The starting design is an 84-residue minibinder that lays its second helix across the target, with some support from its first. The target is a helix-turn-helix domain-containing protein from Actinomycetes, possibly just one domain of it.

Starting design: SREELLEEIEELDREFEEFRRETTRFIRRLVRRERRKKAEGEGDGEAEEEAKELAFIIRVHLKSLRRYYRRYRRVRAILEAAAA

Target: MTTAMEGLLAEVRRARELTTGPTAREIRRAAGLTQERLAAALGVDRTTLARWEAGTSRPRPAELATWVDLLDALRQEVA

Computed backbone of the complex, before any changes:
């Protein structure tokens, strides 16, 4: 397995860990943010974020990347 | 097939360029808003707090742009090797 492949797999695991609906919602709520406020920070509609958290819609790869990074940063802030 | 892999590389390139363009445009809007709130915030705690929040959001988007570029490079290299 190449170093490039290992890096990709680590990013997939990190994304899955943070964006499983209950986990993502818990991080947002712990940071004291409404869906509306977090969606504004991501540049998406509130209903889009609501569907992501519910697991009824999957973000595009670019949207996932930003959501993961924001959730990770919020998790570190509320610690 | 090689042709299918080359098509995947083209799609990957388009996705990255769209992300780069969209994220850069969004960051510019956030930076303009942050600058305005800093200018308002001399002696105003609410504006200073909003500017700090915007700076945090800007940092996250910059980090995401750099990280997504690295991911794009890795995936692209894998596809190129498979197409060889």
């Amino acid at each position: 397995m190449t170093t490039a492949m290992e890096g990709l797999l680590a990013e997939v695991r990190r994304a899955r860990e943070l964006t499983t609906g209950p986990t993502a919602r818990e991080i947002r709520r712990a940071a004291g943010l409404t869906q509306e406020r977090l969606a504004a920070a991501l540049g998406v509609d509130r209903t889009t974020l609501a569907r992501w958290e519910a697991g009824t819609s999957r973000p595009r790869p670019a949207e996932l990347a930003t959501w993961v990074d924001l959730l990770d940063a919020l998790r570190q802030e509320v610690a | 097939s090689r042709e299918e892999l080359l098509e995947e590389i083209e799609e990957l390139d388009r996705e990255f360029e769209e992300f780069r363009r969209e994220t850069t445009r969004f960051i510019r809007r956030l930076v303009r808003r942050e600058r305005r709130k800093k200018a308002e915030g001399e002696g105003d705690g609410e504006a200073e707090e909003e500017a700090k929040e915007l700076a945090f959001i800007i940092r996250v988007h910059l980090k995401s742009l750099r990280r997504y570029y690295r991911r794009y490079r890795r995936v692209r290299a894998i596809l190129e090797a498979a197409a060889a």

The binder's second helix runs from the target's Arg37 and Ala41, past Thr66 and Asp69, to Leu8 and Ala4. Every structure and outcome here is a model's prediction, plausible but untested by experiment. Each variant replaces binder residues in the parent, the best design so far.

## Variant 1: position 61

Q: His61 hydrogen-bonds to the backbone of target Ala41 and rests against target Leu42. What does glutamine in its place do?

A: The variant ranks far worse, with no reliable placement on the target. Glutamine can also donate a hydrogen bond, so the ring's shape may matter too.

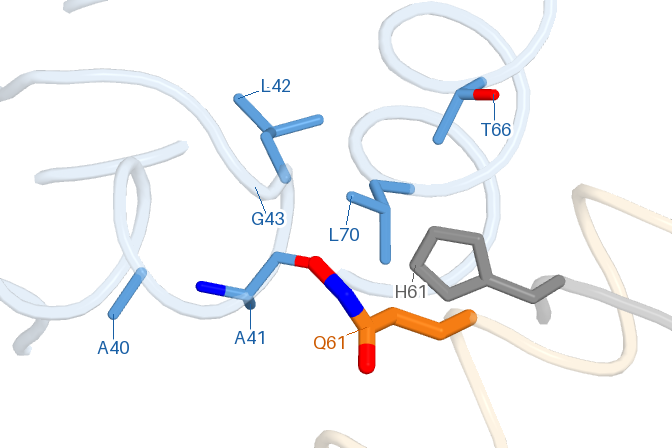
Glutamine (orange) in place of His61 (gray), with target residues including Ala41 and Leu42 in blue. Each close-up shows one of several predicted models, with close polar atoms joined by dashes; some don't hold up in repeat predictions, and the text doesn't count them.

## Variant 2: position 56

Q: Phe56 lies against target Ala73, Leu74 and Glu77. How does histidine in its place fare?

A: Predicted affinity is much lower, and the binder's position becomes uncertain. A smaller, more polar ring probably covers this largely nonpolar patch poorly.

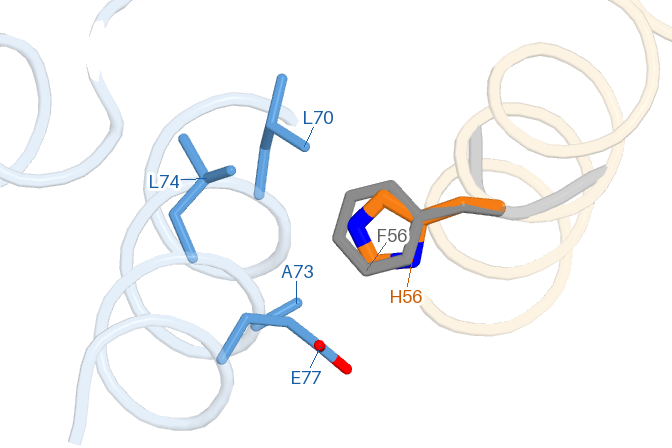
Histidine in place of Phe56, overlaid on the parent's pose near target Ala73, Leu74 and Glu77.

## Variant 3: positions 56, 61 and 74

Q: Arg74 touches target Ala4 and forms a salt bridge with target Glu11. What about tyrosine there, plus tryptophan in place of Phe56 and leucine in place of His61?

A: This scores far below the parent, and no convincing complex emerges. Leucine cannot supply histidine's hydrogen bond, but any of the replacements could be responsible.

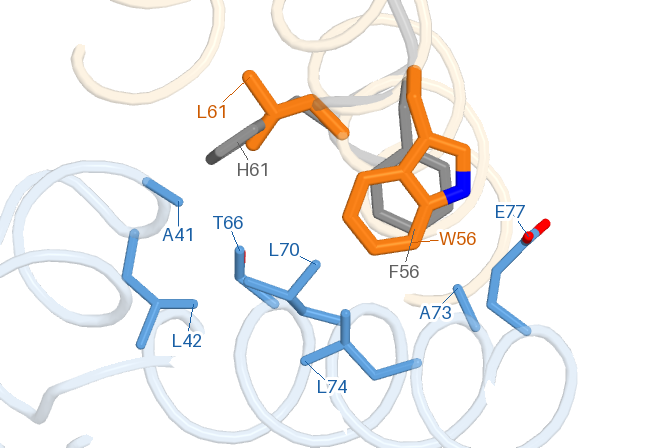
Tryptophan in place of Phe56 and leucine in place of His61, overlaid on the parent's pose near target Ala41 and Leu74.

## Variant 4: positions 37, 57 and 60

Q: Ile57 touches target Ala41, Val60 meets target Asp69 and Leu70, and Lys37 has no lasting partner. What follows from arginine in place of both Lys37 and Ile57, with leucine in place of Val60?

A: The modelled interaction gets much weaker, leaving the docking unresolved. Added charge or bulk in the interface may be the cause, though the effects cannot be separated.

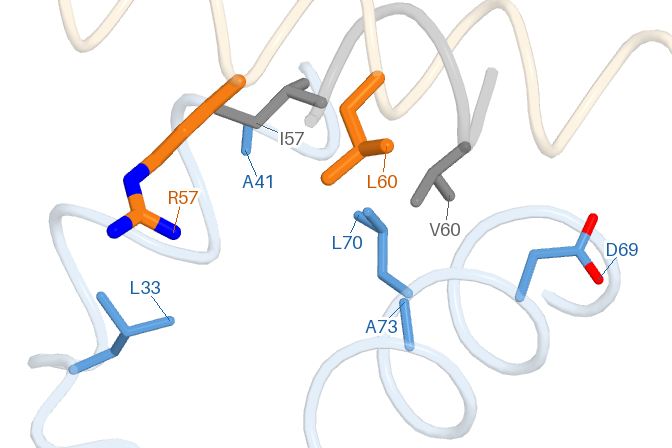
Leucine in place of Val60 and arginine in place of Ile57, near target Ala41, Asp69 and Leu70.

## Variant 5: position 64

Q: Ser64 hydrogen-bonds to target Thr66 and Asp69. What happens with glycine in its place?

A: It is a far poorer predicted binder, with no dependable pose. Glycine removes the hydroxyl and tends to loosen helices, and either effect could contribute.

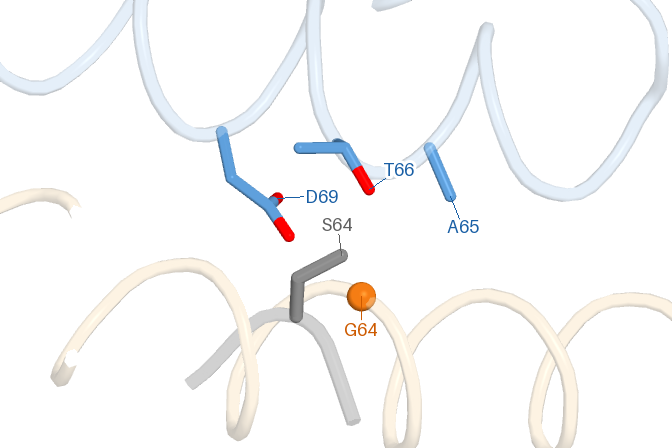
Glycine in place of Ser64, near target Ala65, Thr66 and Asp69.

## Variant 6: position 60

Q: Val60 sits against target Asp69 and Leu70. How does alanine in its place compare?

A: It ranks far worse, and the model cannot settle on a complex. A lone methyl group probably leaves empty space where valine packs.

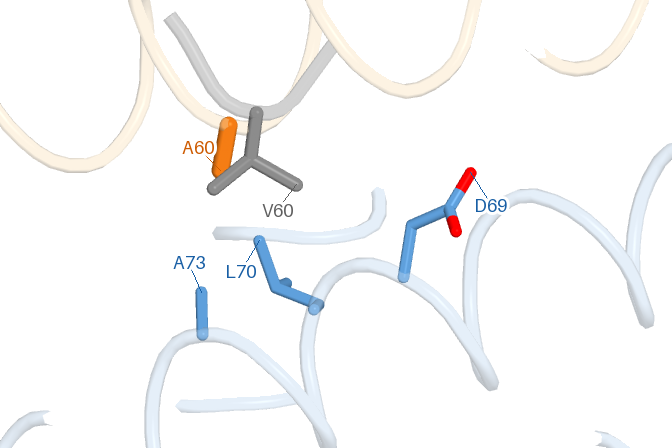
Alanine in place of Val60, near target Asp69, Leu70 and Ala73.

## Variant 7: positions 61, 75 and 78

Q: On the target, His61 meets Ala41 and Leu42, Val75 meets Leu8, and Ile78 meets Ala4 and Met5. What about asparagine in place of His61, leucine in place of Val75 and valine in place of Ile78?

A: Predicted affinity is far lower. With no trustworthy pose and simultaneous replacements, the cause stays open.

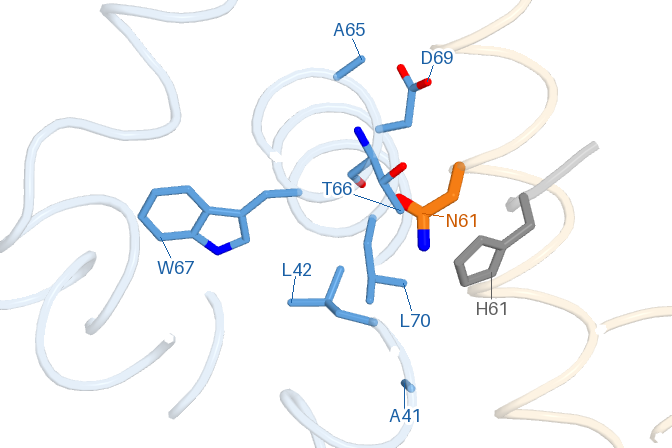
Asparagine in place of His61, overlaid on the parent's pose near target Ala41, Leu42 and Thr66.

## Variant 8: position 19

Q: Phe19, on the first helix, leans on target Ala62. What does histidine in its place do?

A: The variant ranks better and becomes the parent. His19 still meets Ala62, while binder Glu18 loses its salt bridge to target Arg60. These contacts do not explain the gain.

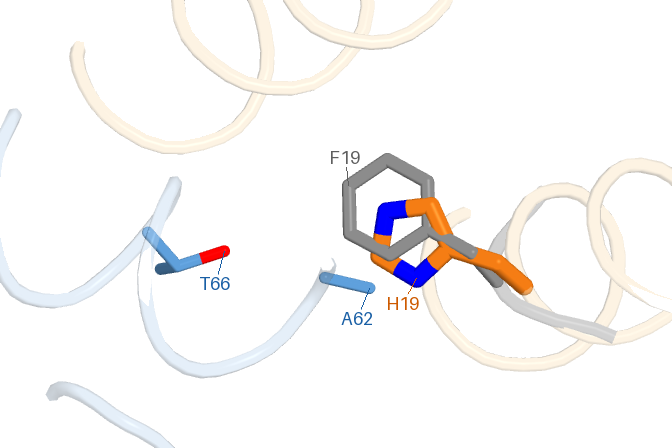
Histidine in place of Phe19, near target Ala62 and Thr66.

## Variant 9: position 61

Q: What does asparagine in place of His61, the partner of target Ala41 and Leu42, do alone?

A: It scores far below the parent and cannot be placed reliably. Asparagine may be too short for the backbone bond, but glutamine's similar result suggests that histidine's geometry counts. This replacement could account for variant 7.

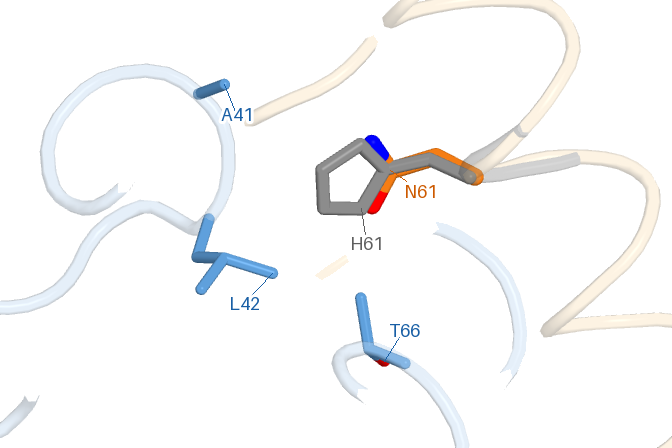
Asparagine in place of His61, overlaid on the parent's pose beside target Ala41, Leu42 and Thr66.

## Variant 10: position 63

Q: Lys63 only grazes target Asp69. How does histidine in its place fare?

A: The modelled interaction gets far weaker, with no clear pose. So slight a contact does not explain this, although lysine's charge or helix preference may matter.

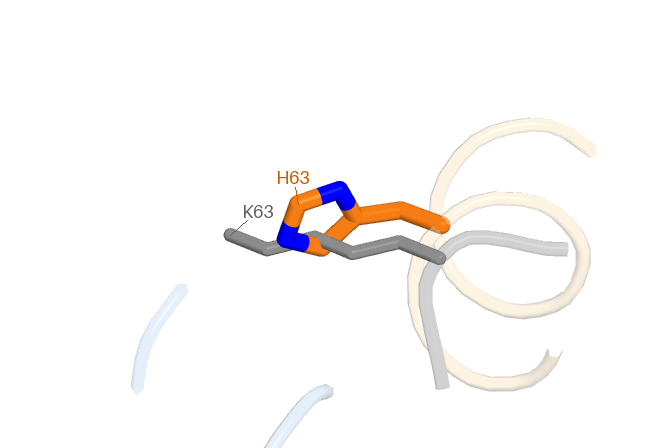
Histidine in place of Lys63, with no target residue near enough to draw.

## Variant 11: positions 71, 74 and 78

Q: Arg71 and Arg74 pair with target Glu11 and, together with Ile78, cover target Ala4, Gly7 and Leu8. What follows from valine in place of Arg71, isoleucine in place of Arg74 and tryptophan in place of Ile78?

A: The result is a much poorer predicted binder. Val71 touches Leu8, but Ile74 and Trp78 find no stable partner, and the Glu11 bridges vanish. Binder Phe26 and Val75 also lose target Ala41 and Leu8, respectively, suggesting a wider loosening.

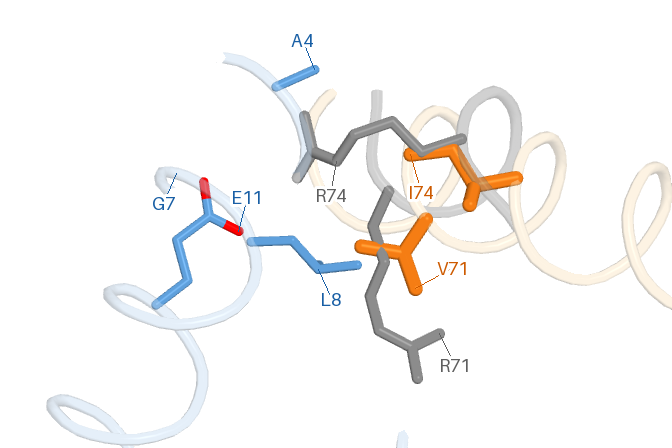
Isoleucine in place of Arg74 and valine in place of Arg71, near target Ala4, Leu8 and Glu11.

## Variant 12: position 56

Q: Phe56 now covers target Leu70, Ala73, Leu74 and Glu77. What about tyrosine in its place?

A: Predicted affinity is much lower. Tyr56 only brushes Ala73, Leu74 and Glu77, perhaps because its hydroxyl is hard to accommodate here. Like histidine, it adds polarity to the ring.

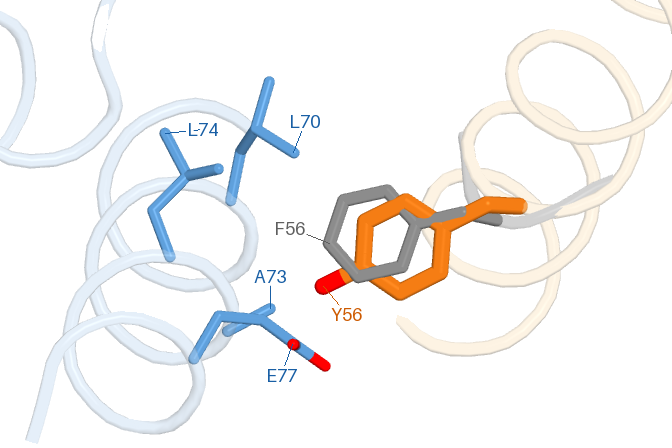
Tyrosine in place of Phe56, near target Leu70, Ala73, Leu74 and Glu77.

## Variant 13: positions 26, 64 and 75

Q: Phe26 covers target Ala41 through Gly43, Ser64 hydrogen-bonds to target Ala65, Thr66 and Asp69, and Val75 meets target Leu8. What happens with aspartate in place of Phe26, asparagine in place of Ser64 and tryptophan in place of Val75?

A: The variant ranks far worse, and its docking is uncertain. Lost nonpolar packing and crowding are both plausible causes.

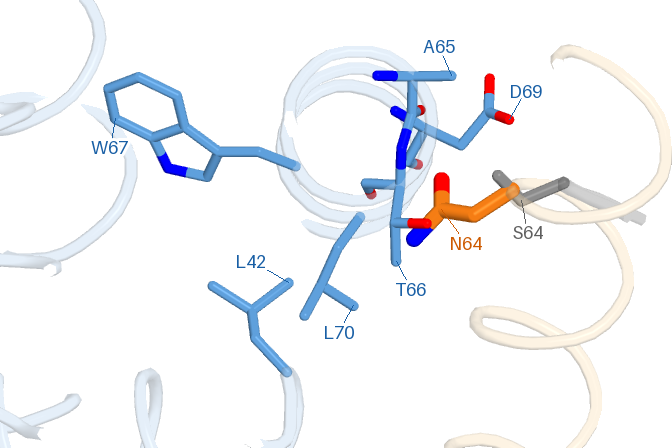
Asparagine in place of Ser64, overlaid on the parent's pose near target Ala65, Thr66 and Asp69.

## Variant 14: positions 53, 57 and 71

Q: Glu53 pairs with target Arg37, Ile57 touches target Ala41, and Arg71 meets target Leu8 and Glu11. What about tyrosine in place of both Glu53 and Arg71, with glycine in place of Ile57?

A: This scores far below the parent, without a credible pose. Removing the charges or putting glycine within the helix could each be costly.

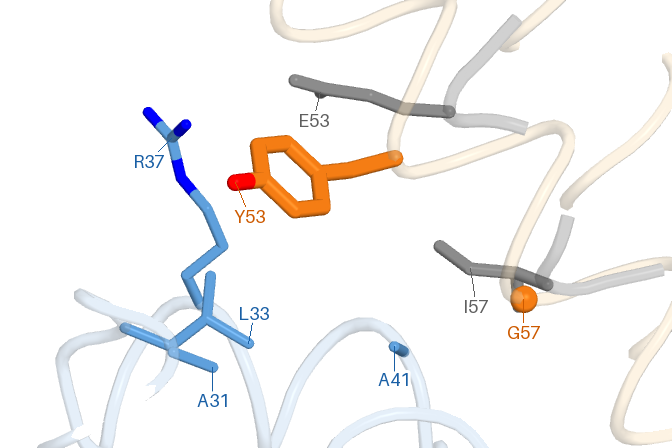
Tyrosine in place of Glu53 and glycine in place of Ile57, near target Arg37 and Ala41.

## Variant 15: positions 53, 68 and 74

Q: Glu53 pairs with target Arg37, Tyr68 touches target Ala62, and Arg74 meets target Ala4, Gly7 and Glu11. What about leucine in place of Glu53, phenylalanine in place of Tyr68 and asparagine in place of Arg74?

A: The modelled interaction gets stronger, and all three carry forward. Leu53 hardly reaches Arg37, but binder Glu50 takes over the salt bridge. Phe68 covers target Ala62 and Ala65, Asn74 meets target Ala4 and Leu8, and binder His61 loses its packing against target Leu42. A nonpolar ring may suit those alanines, though no single replacement can be credited.

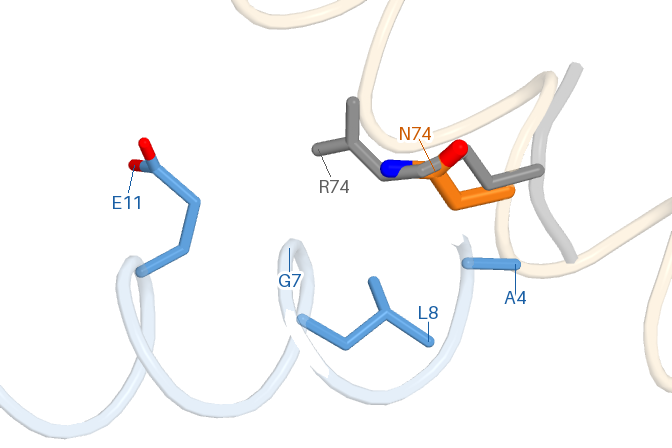
Asparagine in place of Arg74, near target Ala4, Leu8 and Glu11.

## Variant 16: position 19

Q: His19 rests on target Ala62. How does leucine in its place compare?

A: It is a far poorer predicted binder, with no settled placement. Since phenylalanine and histidine both hold this contact, a flat ring may matter more than hydrophobicity.

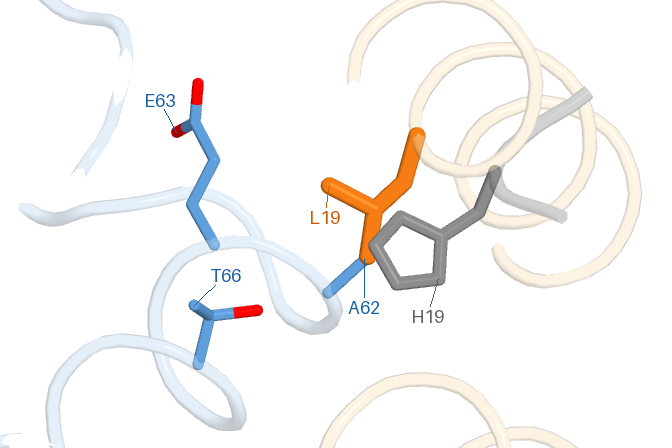
Leucine in place of His19, near target Ala62, Glu63 and Thr66.

## Variant 17: position 75

Q: Val75 touches target Leu8. What does leucine in its place do alone?

A: Predicted affinity is higher, and the replacement is kept. Leu75 still meets Leu8, while binder Val60 loses contact with target Asp69. The longer side chain may fit more snugly, a benefit apparently masked in variant 7.

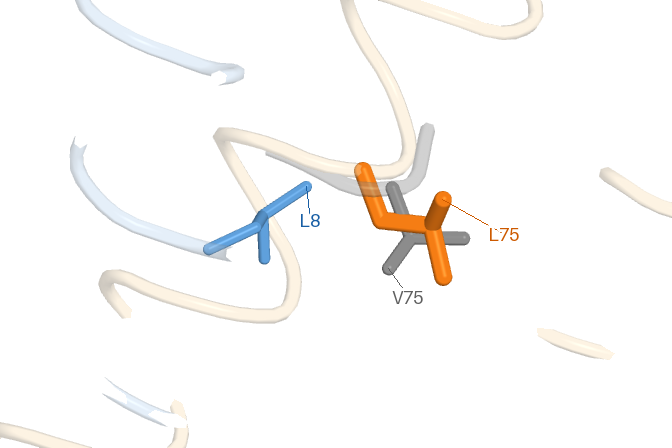
Leucine in place of Val75, beside target Leu8.

## What this target wants

Variant 17 is the best design, ranking far better than the start with a confidently predicted interface. It carries the replacements His19, Leu53, Phe68, Asn74 and Leu75.

Final design: SREELLEEIEELDREFEEHRRETTRFIRRLVRRERRKKAEGEGDGEAEEEAKLLAFIIRVHLKSLRRFYRRYRNLRAILEAAAA

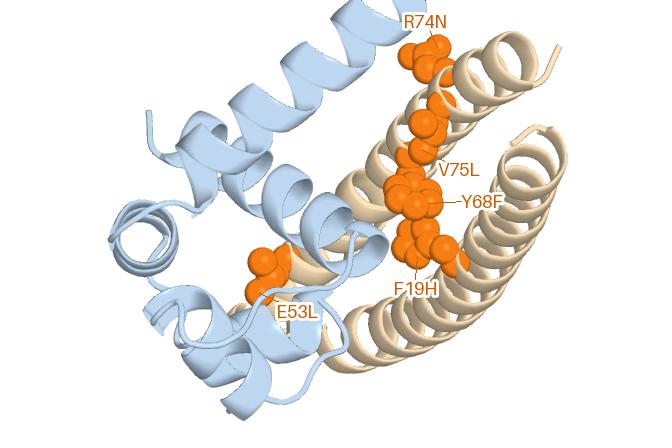
The final complex, with the target pale blue, the binder pale orange and side chains that differ from the start as orange spheres.

The predictions favor a precise polar center: His61 bonding to the backbone of target Ala41, and Ser64 to target Asp69. Around it they favor nonpolar packing, with Phe56 on target Ala73 and Leu74, Val60 on target Leu70, and Phe26 and Ile57 on target Ala41. Rings at binder positions 19 and 68 suit target Ala62, and leucine at 75 suits target Leu8. The best design also pairs Glu50 with target Arg37, and Arg67 and Arg71 with target Glu11.

The predictions argue against polar rings at 56, amides at 61, alanine at 60, glycine at 64, histidine at 63 and leucine at 19. At these positions, even a modest change in chemistry can sharply lower predicted affinity.